The site on this DUF2384 domain-containing protein from Verrucomicrobiales posed a mixed chemical problem. An antibody Fv had to cover aromatic and aliphatic side chains on helices, accommodate the charges beside them, and hold a Gly-Val-Pro-Asn tail whose polar groups were mostly backbone. No binder here was made or tested; all structures and outcomes were computed.

Target sequence: MNKVREGLSFDEFHAMQEIPGVTEEKMGALLGMSRATLHRRKNTGFLDRAESDRLVRYARVFRTVRDFHRNQETAARWLNSPEMAFNYENPLDYADTEIGAREVEALIWRIENGVPN

Starting Fv: VH: DVQLQESGPSLVKPSQTLSLTCSVTGDSITSGYWSWIRKFPGNRLEYMGYVQSDGNTFYNPSLKSRISITRDTSKNQYYLDLNSVTTEDTATYYCANTSNDYWGQGTLVTVSA VL: DIVLTQSPATLSVTPGNSVSLSCRASQSIFYSLHWYQQKSHESPRLLIKAAFKLQSGIPSRFSGSGSGTDFTLSINSVETEDFGMYFCQQTYSNHVTFGGGTKLEIK

Folding the sequences together gives this model.
Amino acid sequence: MNKVREGLSFDEFHAMQEIPGVTEEKMGALLGMSRATLHRRKNTGFLDRAESDRLVRYARVFRTVRDFHRNQETAARWLNSPEMAFNYENPLDYADTEIGAREVEALIWRIENGVPN
Amino acid sequence: DVQLQESGPSLVKPSQTLSLTCSVTGDSITSGYWSWIRKFPGNRLEYMGYVQSDGNTFYNPSLKSRISITRDTSKNQYYLDLNSVTTEDTATYYCANTSNDYWGQGTLVTVSA
Amino acid sequence: DIVLTQSPATLSVTPGNSVSLSCRASQSIFYSLHWYQQKSHESPRLLIKAAFKLQSGIPSRFSGSGSGTDFTLSINSVETEDFGMYFCQQTYSNHVTFGGGTKLEIK
């Protein structure tokens, strides 16, 4: 009979961190955490609402990319590599906004469907 | 079953406009990407352009000043107009939706005086 | 323009042997490379989408690999119905382009 938590668990943070193969500090920064905030979230075991919303966005993108590559190591490599379609930003950093995340997903969709970019 | 069928002239004179129709049955052109592709003598393929479900178009830059692709959703048809043709435009013309691998049979158009 | 260079231009093979067809892009196109077959007097047929995704109804002896600039179509144990033209196509840019083709013919 614990209260329902609004935020996602830190275990979910770690599960998503593994897909792009980044450090805990990098993943925290992507979610808008300072080092101090990251430390607090590790101790409480839960993210706040804003951090959880960002994690859900990254989870959508990461799963789309992983499913396309059918290989997590290859997916991680692409997420961390410069991509010409994103003005040579890596897809991971490009997905730091909802618009950028949708553009990453759209690129994958176009490739899978043979549609010009 | 989806079918695409090209129709139009088989002979066009230089400087005239080549006009072709693609008639689509079994699917609606209100969704997807509907394209024209041509094959030259010597087996070279060229993607000419497409019209999308919302009416937006993309044209091969080498053809952009001469090409128009339009549609009529009420007839479930889309069209190619290629202006100012020369003998170099002699080719087999295909209508296609390549995302779904739909192709017409192709129609040979010869440009000759 | 993104140029696709296919090699060899012609490949002669005895049925039962395996072959590989090459497509090289002038710049990275990620996985945006598709393979078509065109037999005499037929429309093109899509074999492989997105470099490696075998299309429904295409025999499993066909496979695709590669990413970036170097792509390969492989046919394991060629059959007589496989002879014809093979084209690669990129859709990485709005300016869609095709390779020059490889003719697969009986030796």
């Amino acid at each position: 009979m614990n209260k329902v938590r609004e935020g996602l668990s830190f275990d979910e943070f770690h599960a998503m961190q593994e897909i792009p193969g980044v450090t805990e500090e990098k993943m925290g920064a992507l979610l808008g955490m300072s080092r101090a905030t990251l430390h607090r979230r590790k101790n409480t075991g839960f993210l706040d609402r804003a951090e959880s919303d960002r994690l859900v966005r990254y989870a959508r993108v990461f799963r789309t990319v992983r499913d396309f590559h059918r290989n997590q190591e290859t997916a991680a490599r692409w997420l961390n590599s410069p991509e010409m379609a994103f003005n040579y930003e890596n897809p991971l950093d490009y997905a730091d906004t909802e618009i950028g995340a949708r553009e990453v997903e759209a690129l994958i969709w176009r490739i899978e469907n043979g549609v010009p970019n | 079953d989806v079918q695409l069928q090209e129709s139009g002239p088989s002979l066009v004179k230089p400087s005239q406009t080549l006009s072709l129709t693609c008639s689509v049955t079994g699917d609606s052109i209100t969704s997807g990407y509907w394209s024209w592709i041509r094959k030259f003598p010597g087996n070279r393929l060229e993607y000419m352009g497409y019209v999308q479900s919302d009416g937006n178009t993309f044209y091969n830059p080498s053809l952009k000043s001469r090409i128009s692709i339009t549609r009529d959703t009420s007839k479930n048809q889309y069209y190619l107009d290629l202006n100012s043709v020369t003998t170099e435009d002699t080719a087999t013309y295909y209508c296609a939706n390549t995302s779904n691998d739909y192709w017409g049979q192709g129609t040979l158009v010869t440009v000759s005086a | 323009d993104i140029v696709l260079t296919q090699s060899p231009a012609t490949l002669s093979v005895t049925p039962g042997n395996s072959v590989s067809l090459s497509c090289r892009a002038s710049q990275s196109i990620f996985y945006s490379l598709h393979w078509y077959q065109q037999k005499s007097h037929e429309s093109p047929r899509l074999l492989i989408k997105a470099a490696f995704k075998l299309q429904s109804g295409i025999p499993s002896r066909f496979s695709g690999s590669g990413s970036g600039t170097d792509f390969t179509l492989s046919i394991n144990s060629v059959e007589t119905e496989d002879f014809g033209m093979y084209f690669c196509q990129q859709t990485y840019s709005n300016h869609v382009t095709f390779g020059g083709g490889t003719k697969l013919e009986i030796k």

Numbering is sequential along each chain. H: and L: mark the binder's heavy and light chains, and target residues have no prefix.

In the starting model, L:Phe30 and L:Tyr31 covered Phe68 and His69, while L:Lys53 formed a salt bridge with Glu112. L:Tyr92 engaged the loop from Glu83 to Ala85. Along the tail, H:Tyr33 met Val115, H:Tyr50 and L:Val96 met Pro116, and L:Thr91 made a backbone-to-backbone hydrogen bond with Asn117.

In silico, H:Ser99Asn left affinity for the target about the same. The serine in CDR-H3 had only grazed Asn113, Gly114 and Val115, whereas asparagine rested against Val115. That contact brought no evident benefit, and the starting design remained the running best.

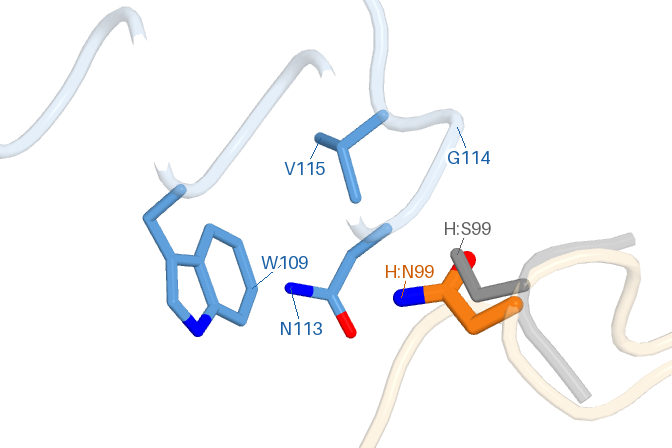
H:Ser99Asn, with the old side chain in gray, the new one in orange, and target Trp109, Asn113, Gly114 and Val115 in blue. These views use one predicted model apiece and draw its polar contacts as dashes; the discussion ignores those that don't recur across predictions.

Binding-wise, the H:Ser99Tyr variant was predicted to be impaired. It could not be placed reliably on the target, so there were no new contacts to interpret. A ring may have been too bulky for the serine's space beside the tail, and the swap was dropped.

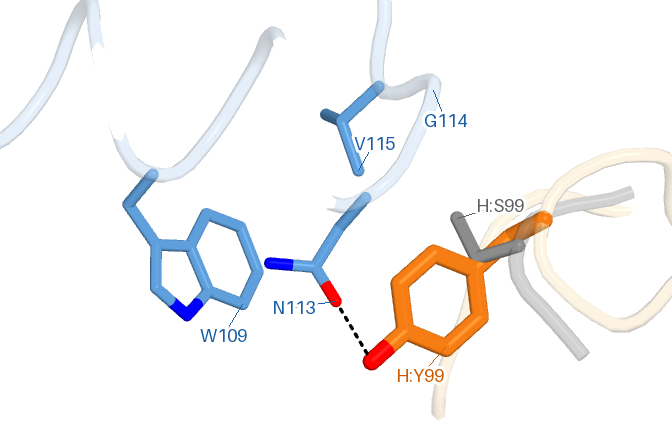
H:Ser99Tyr beside target Trp109, Asn113, Gly114 and Val115.

With L:Phe30Ile, the binder's modelled hold on the target became tighter. In CDR-L1, phenylalanine had touched Phe68, His69, Trp78, Ile108 and Ile111; isoleucine touched Trp78, Glu83 and Ile111. L:Ala50 and L:Lys53 also lost contact with Phe68. The compact, branched side chain perhaps fitted this hydrophobic patch more comfortably despite covering less of it. This variant became the running best.

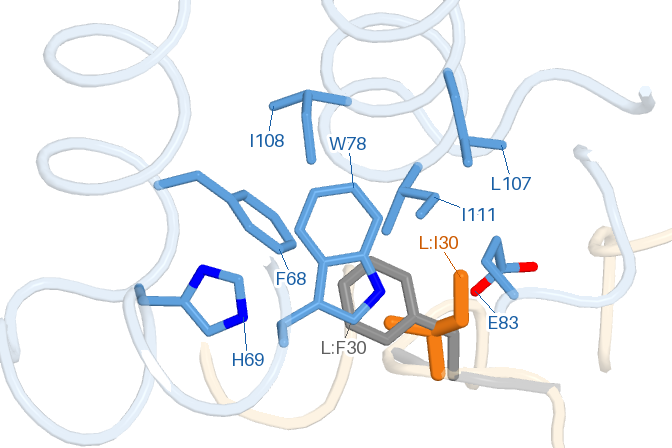
L:Phe30Ile among target Phe68, His69, Trp78, Glu83 and Ile111.

Predicted binding after H:Ser99Asn + L:Gln27Phe + L:Tyr31Met + L:Tyr92Ser was reduced. H:Asn99 met Gly114, but L:Phe27 lost the glutamine's contact with Met84, and L:Met31 kept Phe68 without His69. L:Ser92 gave up hydrogen bonds to Glu83, Ala85 and Asn117 and only brushed Met84. Releasing that loop was a plausible cause, though these light-chain swaps were not isolated. None was kept.

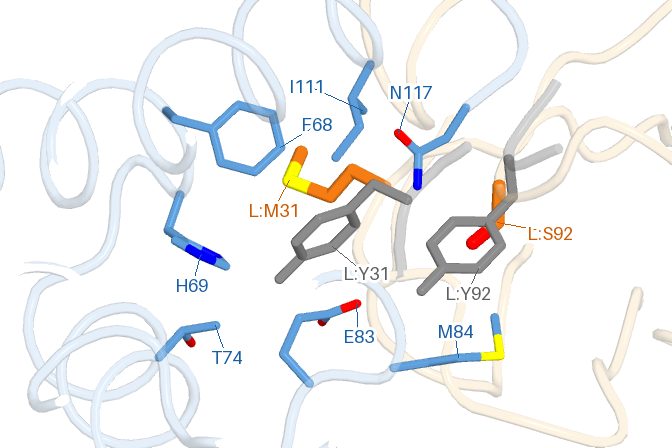
L:Tyr31Met + L:Tyr92Ser with target Phe68, His69, Glu83, Met84 and Asn117.

In silico, L:Lys49Asn + L:Thr91Phe + L:Tyr92Asp + L:Asn94Gln lowered affinity sharply. No dependable complex emerged, and the set was discarded. The original residues had lined the tail and reached Asn113, Glu83 and Met84. Phenylalanine might have crowded Gly114, or aspartate might have repelled Glu83, but neither explanation could be checked.

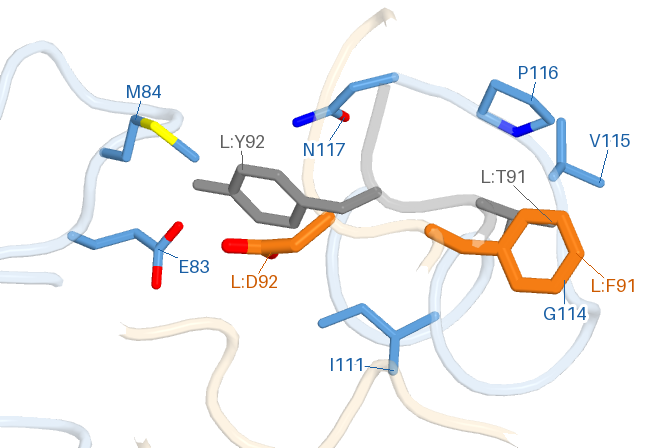
L:Thr91Phe + L:Tyr92Asp near target Glu83, Met84, Gly114 and Asn117.

The L:Ile30Leu + L:Tyr31Lys + L:Lys49Arg + L:Ala50Leu variant was severely impaired in computed binding. Its position on the target was uncertain, and it was not kept. The replaced residues had covered much of the helical surface, including Phe68, Trp78, Ile111 and Asn113. A charge beside Phe68 or extra bulk against Ile111 could each have disturbed that fit.

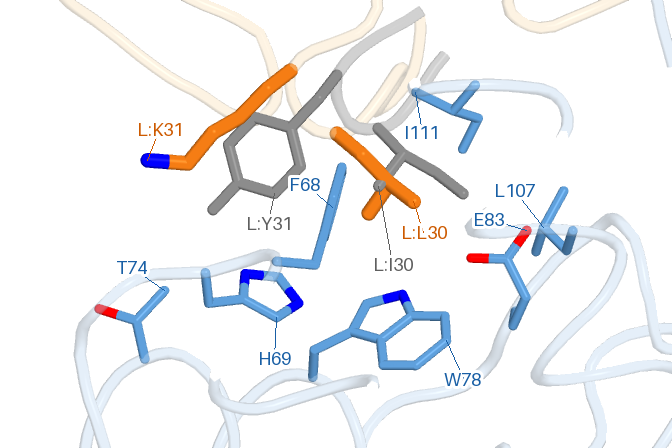
L:Ile30Leu + L:Tyr31Lys with target Phe68, His69, Trp78 and Ile111.

The swap L:Ser32Ala made the predicted hold on the target tighter. Both residues lay against Ile111, and elsewhere L:Lys53 gained packing against Glu112. Removing a hydroxyl from beside a hydrocarbon side chain probably lowered the cost of excluding water. The alanine joined L:Ile30 in the running best.

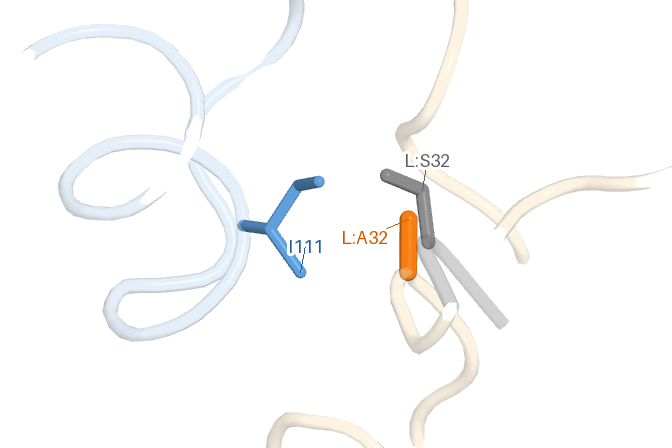
L:Ser32Ala next to target Ile111.

Binding after L:Tyr31His was predicted to be essentially unchanged. Histidine still lay against Phe68 and His69, but lacked the hydrogen bonds that tyrosine made to the side chain and backbone of His69 in the running best. The L:Lys53 salt bridge to Glu112 also disappeared, suggesting that these polar contacts added little net benefit. Tyrosine stayed.

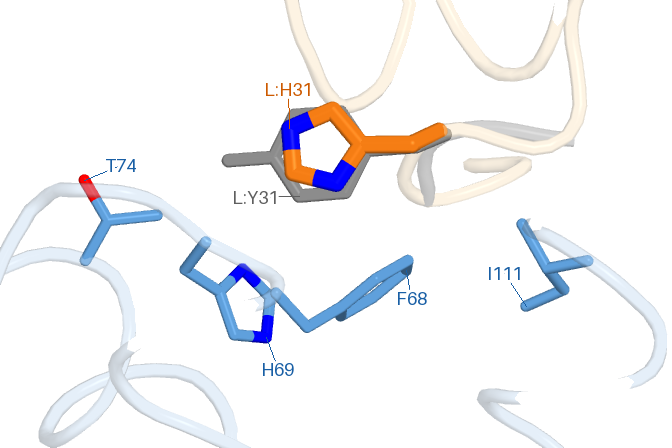
L:Tyr31His beside target Phe68, His69, Thr74 and Ile111.

In silico, H:Tyr50Val + L:Tyr31Ile + L:Tyr92Asn + L:Asn94Leu greatly lowered affinity. H:Val50 no longer reached Pro116, L:Ile31 retained only Phe68, and L:Asn92 lost the Glu83 hydrogen bond and most contact with Met84. L:Lys53 also parted from Glu112. New packing by L:Leu94 against Pro116 and Asn117 apparently could not offset shortening several aromatic side chains at once, and the running best stood.

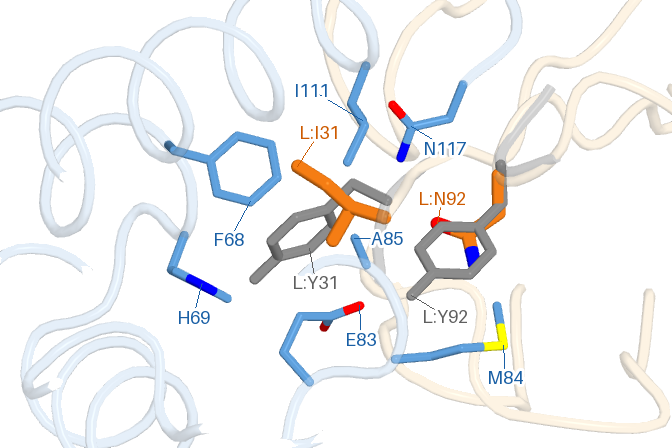
L:Tyr31Ile + L:Tyr92Asn with target Phe68, His69, Glu83, Met84 and Asn117.

Binding-wise, the H:Tyr50Leu variant was impaired in the model. Leucine in CDR-H2 touched Pro116 just as tyrosine had, so the contacts alone did not explain the loss. Aromatic faces often stack favorably on proline rings, which an aliphatic replacement might not have reproduced. The swap was dropped.

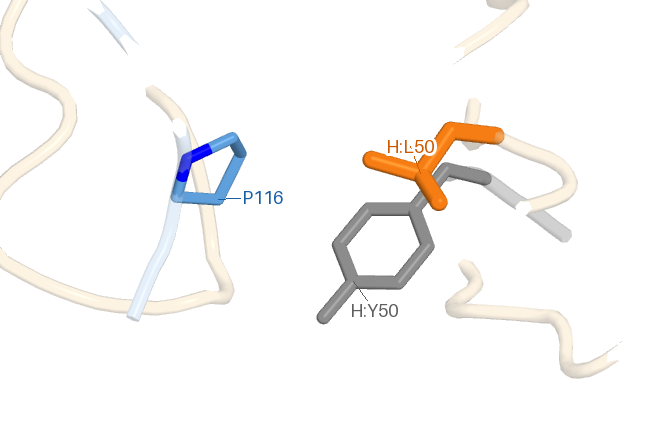
H:Tyr50Leu beside target Pro116.

With L:Ser93Met, the expected hold on the target was looser. The CDR-L3 serine had skimmed Pro116 and Asn117, while methionine reached Meth84's side of the site and packed against Met84. Meanwhile, L:His34 lost its packing against Gly114, as did L:Lys53 against Glu112. The added contact may have cost the fit elsewhere, and serine was retained.

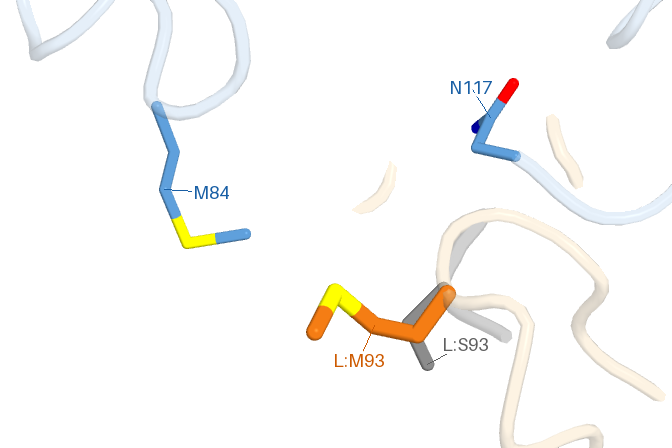
L:Ser93Met with target Met84 and Asn117.

Computed binding after H:Tyr33Phe + L:Tyr31Trp + L:Lys49Gln + L:Lys53Glu was reduced. H:Phe33 kept Val115 and Pro116. L:Trp31 extended to Trp78 and Ile111 but lost the His69 hydrogen bonds, and neighboring L:Ile30 left Phe68. L:Gln49 gave up Glu112 and hydrogen-bonded to the Asn113 backbone. L:Glu53 paired with Arg70 but sat near the like charge of Glu112. Repulsion there or crowding by tryptophan could have outweighed the gains, and the set was not kept.

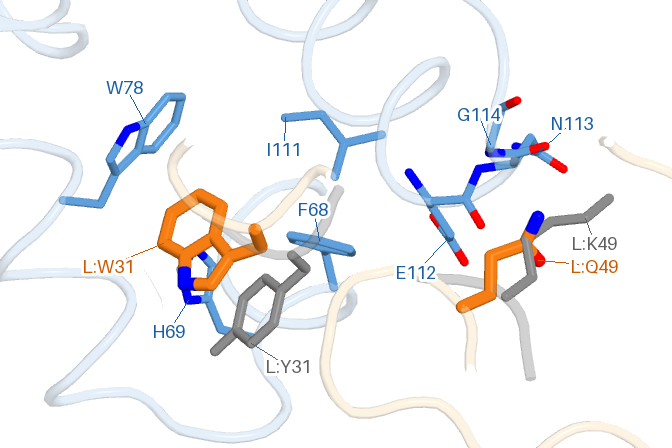
L:Tyr31Trp + L:Lys49Gln among target Phe68, His69, Trp78, Glu112 and Asn113.

In silico, H:Ser99Arg lowered affinity by a large margin. Arginine hydrogen-bonded to Asn113, which serine had scarcely reached, so its contacts gave no obvious reason for the decline. Since asparagine was tolerated and tyrosine was not, limited room seemed likely, perhaps compounded by burial of a charge. Serine stayed.

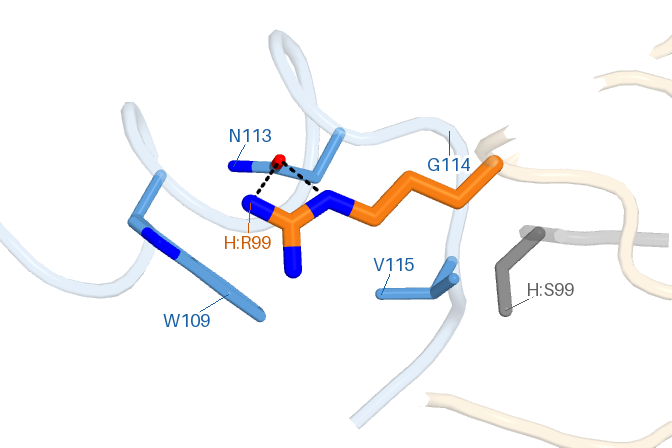
H:Ser99Arg near target Trp109, Asn113, Gly114 and Val115.

The L:Phe52Trp variant was impaired in predicted binding. The larger CDR-L2 ring kept Arg70 and added a hydrogen bond to the Phe68 backbone. H:Tyr50 gained Val115 and H:Phe58 gained Pro116, but L:His34, L:Lys49 and L:Lys53 lost packing against Gly114, Asn113 and Glu112, respectively. This pattern suggested an unfavorable shift of the whole Fv, and the swap was set aside.

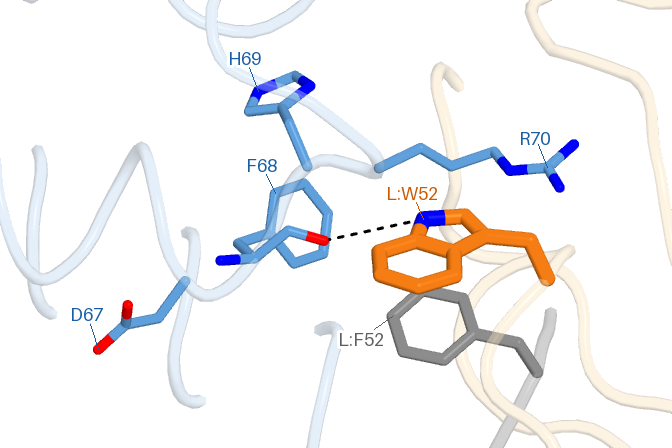
L:Phe52Trp beside target Asp67, Phe68, His69 and Arg70.

The swap L:Tyr31Leu tightened the modelled hold on the target. Leucine kept Phe68 while giving up both packing and hydrogen bonds with His69, so added contacts did not account for the gain. Its shape may simply have suited Phe68. Methionine and isoleucine had made the same contact, but only alongside other swaps that obscured their effects. Leucine entered the running best.

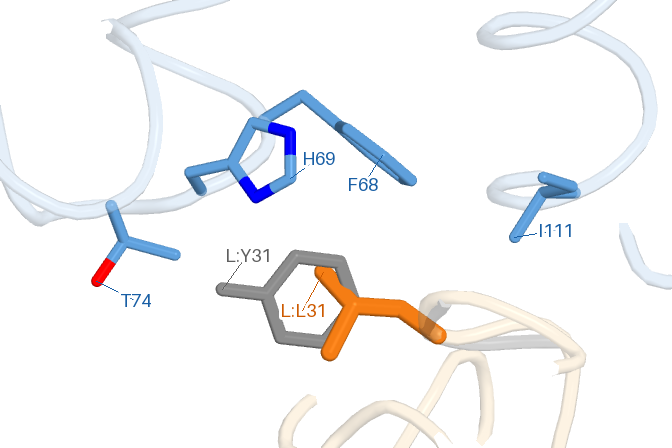
L:Tyr31Leu with target Phe68, His69, Thr74 and Ile111.

Predicted binding after H:Tyr33Met + H:Asn100Phe + L:Phe52Tyr + L:Ser93Thr was improved. H:Met33 preserved contact with Val115 and Pro116, and H:Phe100 reached Pro116 where asparagine had had no stable partner. L:Tyr52 stayed against Arg70, and L:Thr93 remained peripheral. H:Thr98 gained packing against Val115 and L:Tyr92 against Glu83, while H:Tyr50 left Pro116 and L:Lys49 left Glu112. Better hydrophobic enclosure of the tail was a reasonable inference, but no single swap could be credited. All four were carried forward.

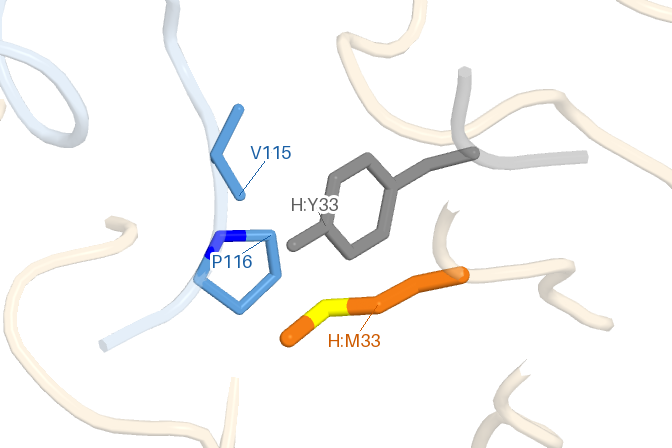
H:Tyr33Met beside target Val115 and Pro116.

The overall best design combined H:Tyr33Met + H:Asn100Phe + L:Phe30Ile + L:Tyr31Leu + L:Ser32Ala + L:Phe52Tyr + L:Ser93Thr. It was predicted to bind far better than the start, with a confidently modelled interface.

Final Fv: VH: DVQLQESGPSLVKPSQTLSLTCSVTGDSITSGMWSWIRKFPGNRLEYMGYVQSDGNTFYNPSLKSRISITRDTSKNQYYLDLNSVTTEDTATYYCANTSFDYWGQGTLVTVSA VL: DIVLTQSPATLSVTPGNSVSLSCRASQSIILALHWYQQKSHESPRLLIKAAYKLQSGIPSRFSGSGSGTDFTLSINSVETEDFGMYFCQQTYTNHVTFGGGTKLEIK

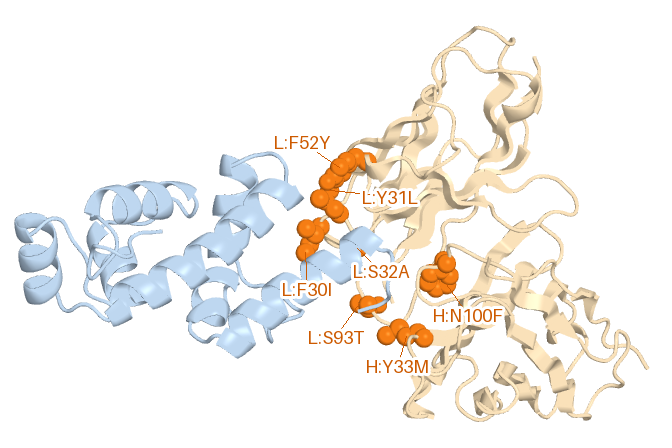
The final complex, with the target in pale blue, the binder in pale orange, and side chains that differ from the start as orange spheres.

Against the target's Phe68, Trp78 and Ile111, the predictions favored compact aliphatic side chains. L:Ile30, L:Leu31 and L:Ala32 had the firmest support, since each helped as a single swap. Around Val115 and Pro116, they favored largely hydrophobic cover from H:Met33, H:Thr98, H:Phe100 and L:Val96, apparently with an aromatic ring against the proline. The best design also retained L:His34 against Gly114, L:Lys49 against Asn113, the L:Thr91 backbone bond to Asn117, and L:Tyr92 across Glu83 and Met84. Every variant replacing that tyrosine fared worse, although each carried other swaps too.

The predictions argued against large side chains in place of H:Ser99, leucine for H:Tyr50, tryptophan for L:Phe52 and methionine for L:Ser93. Extra hydrogen bonds and salt bridges were poor guides to improvement. What they favored overall was a close nonpolar fit on the helices and tail, without added bulk that displaced neighboring contacts.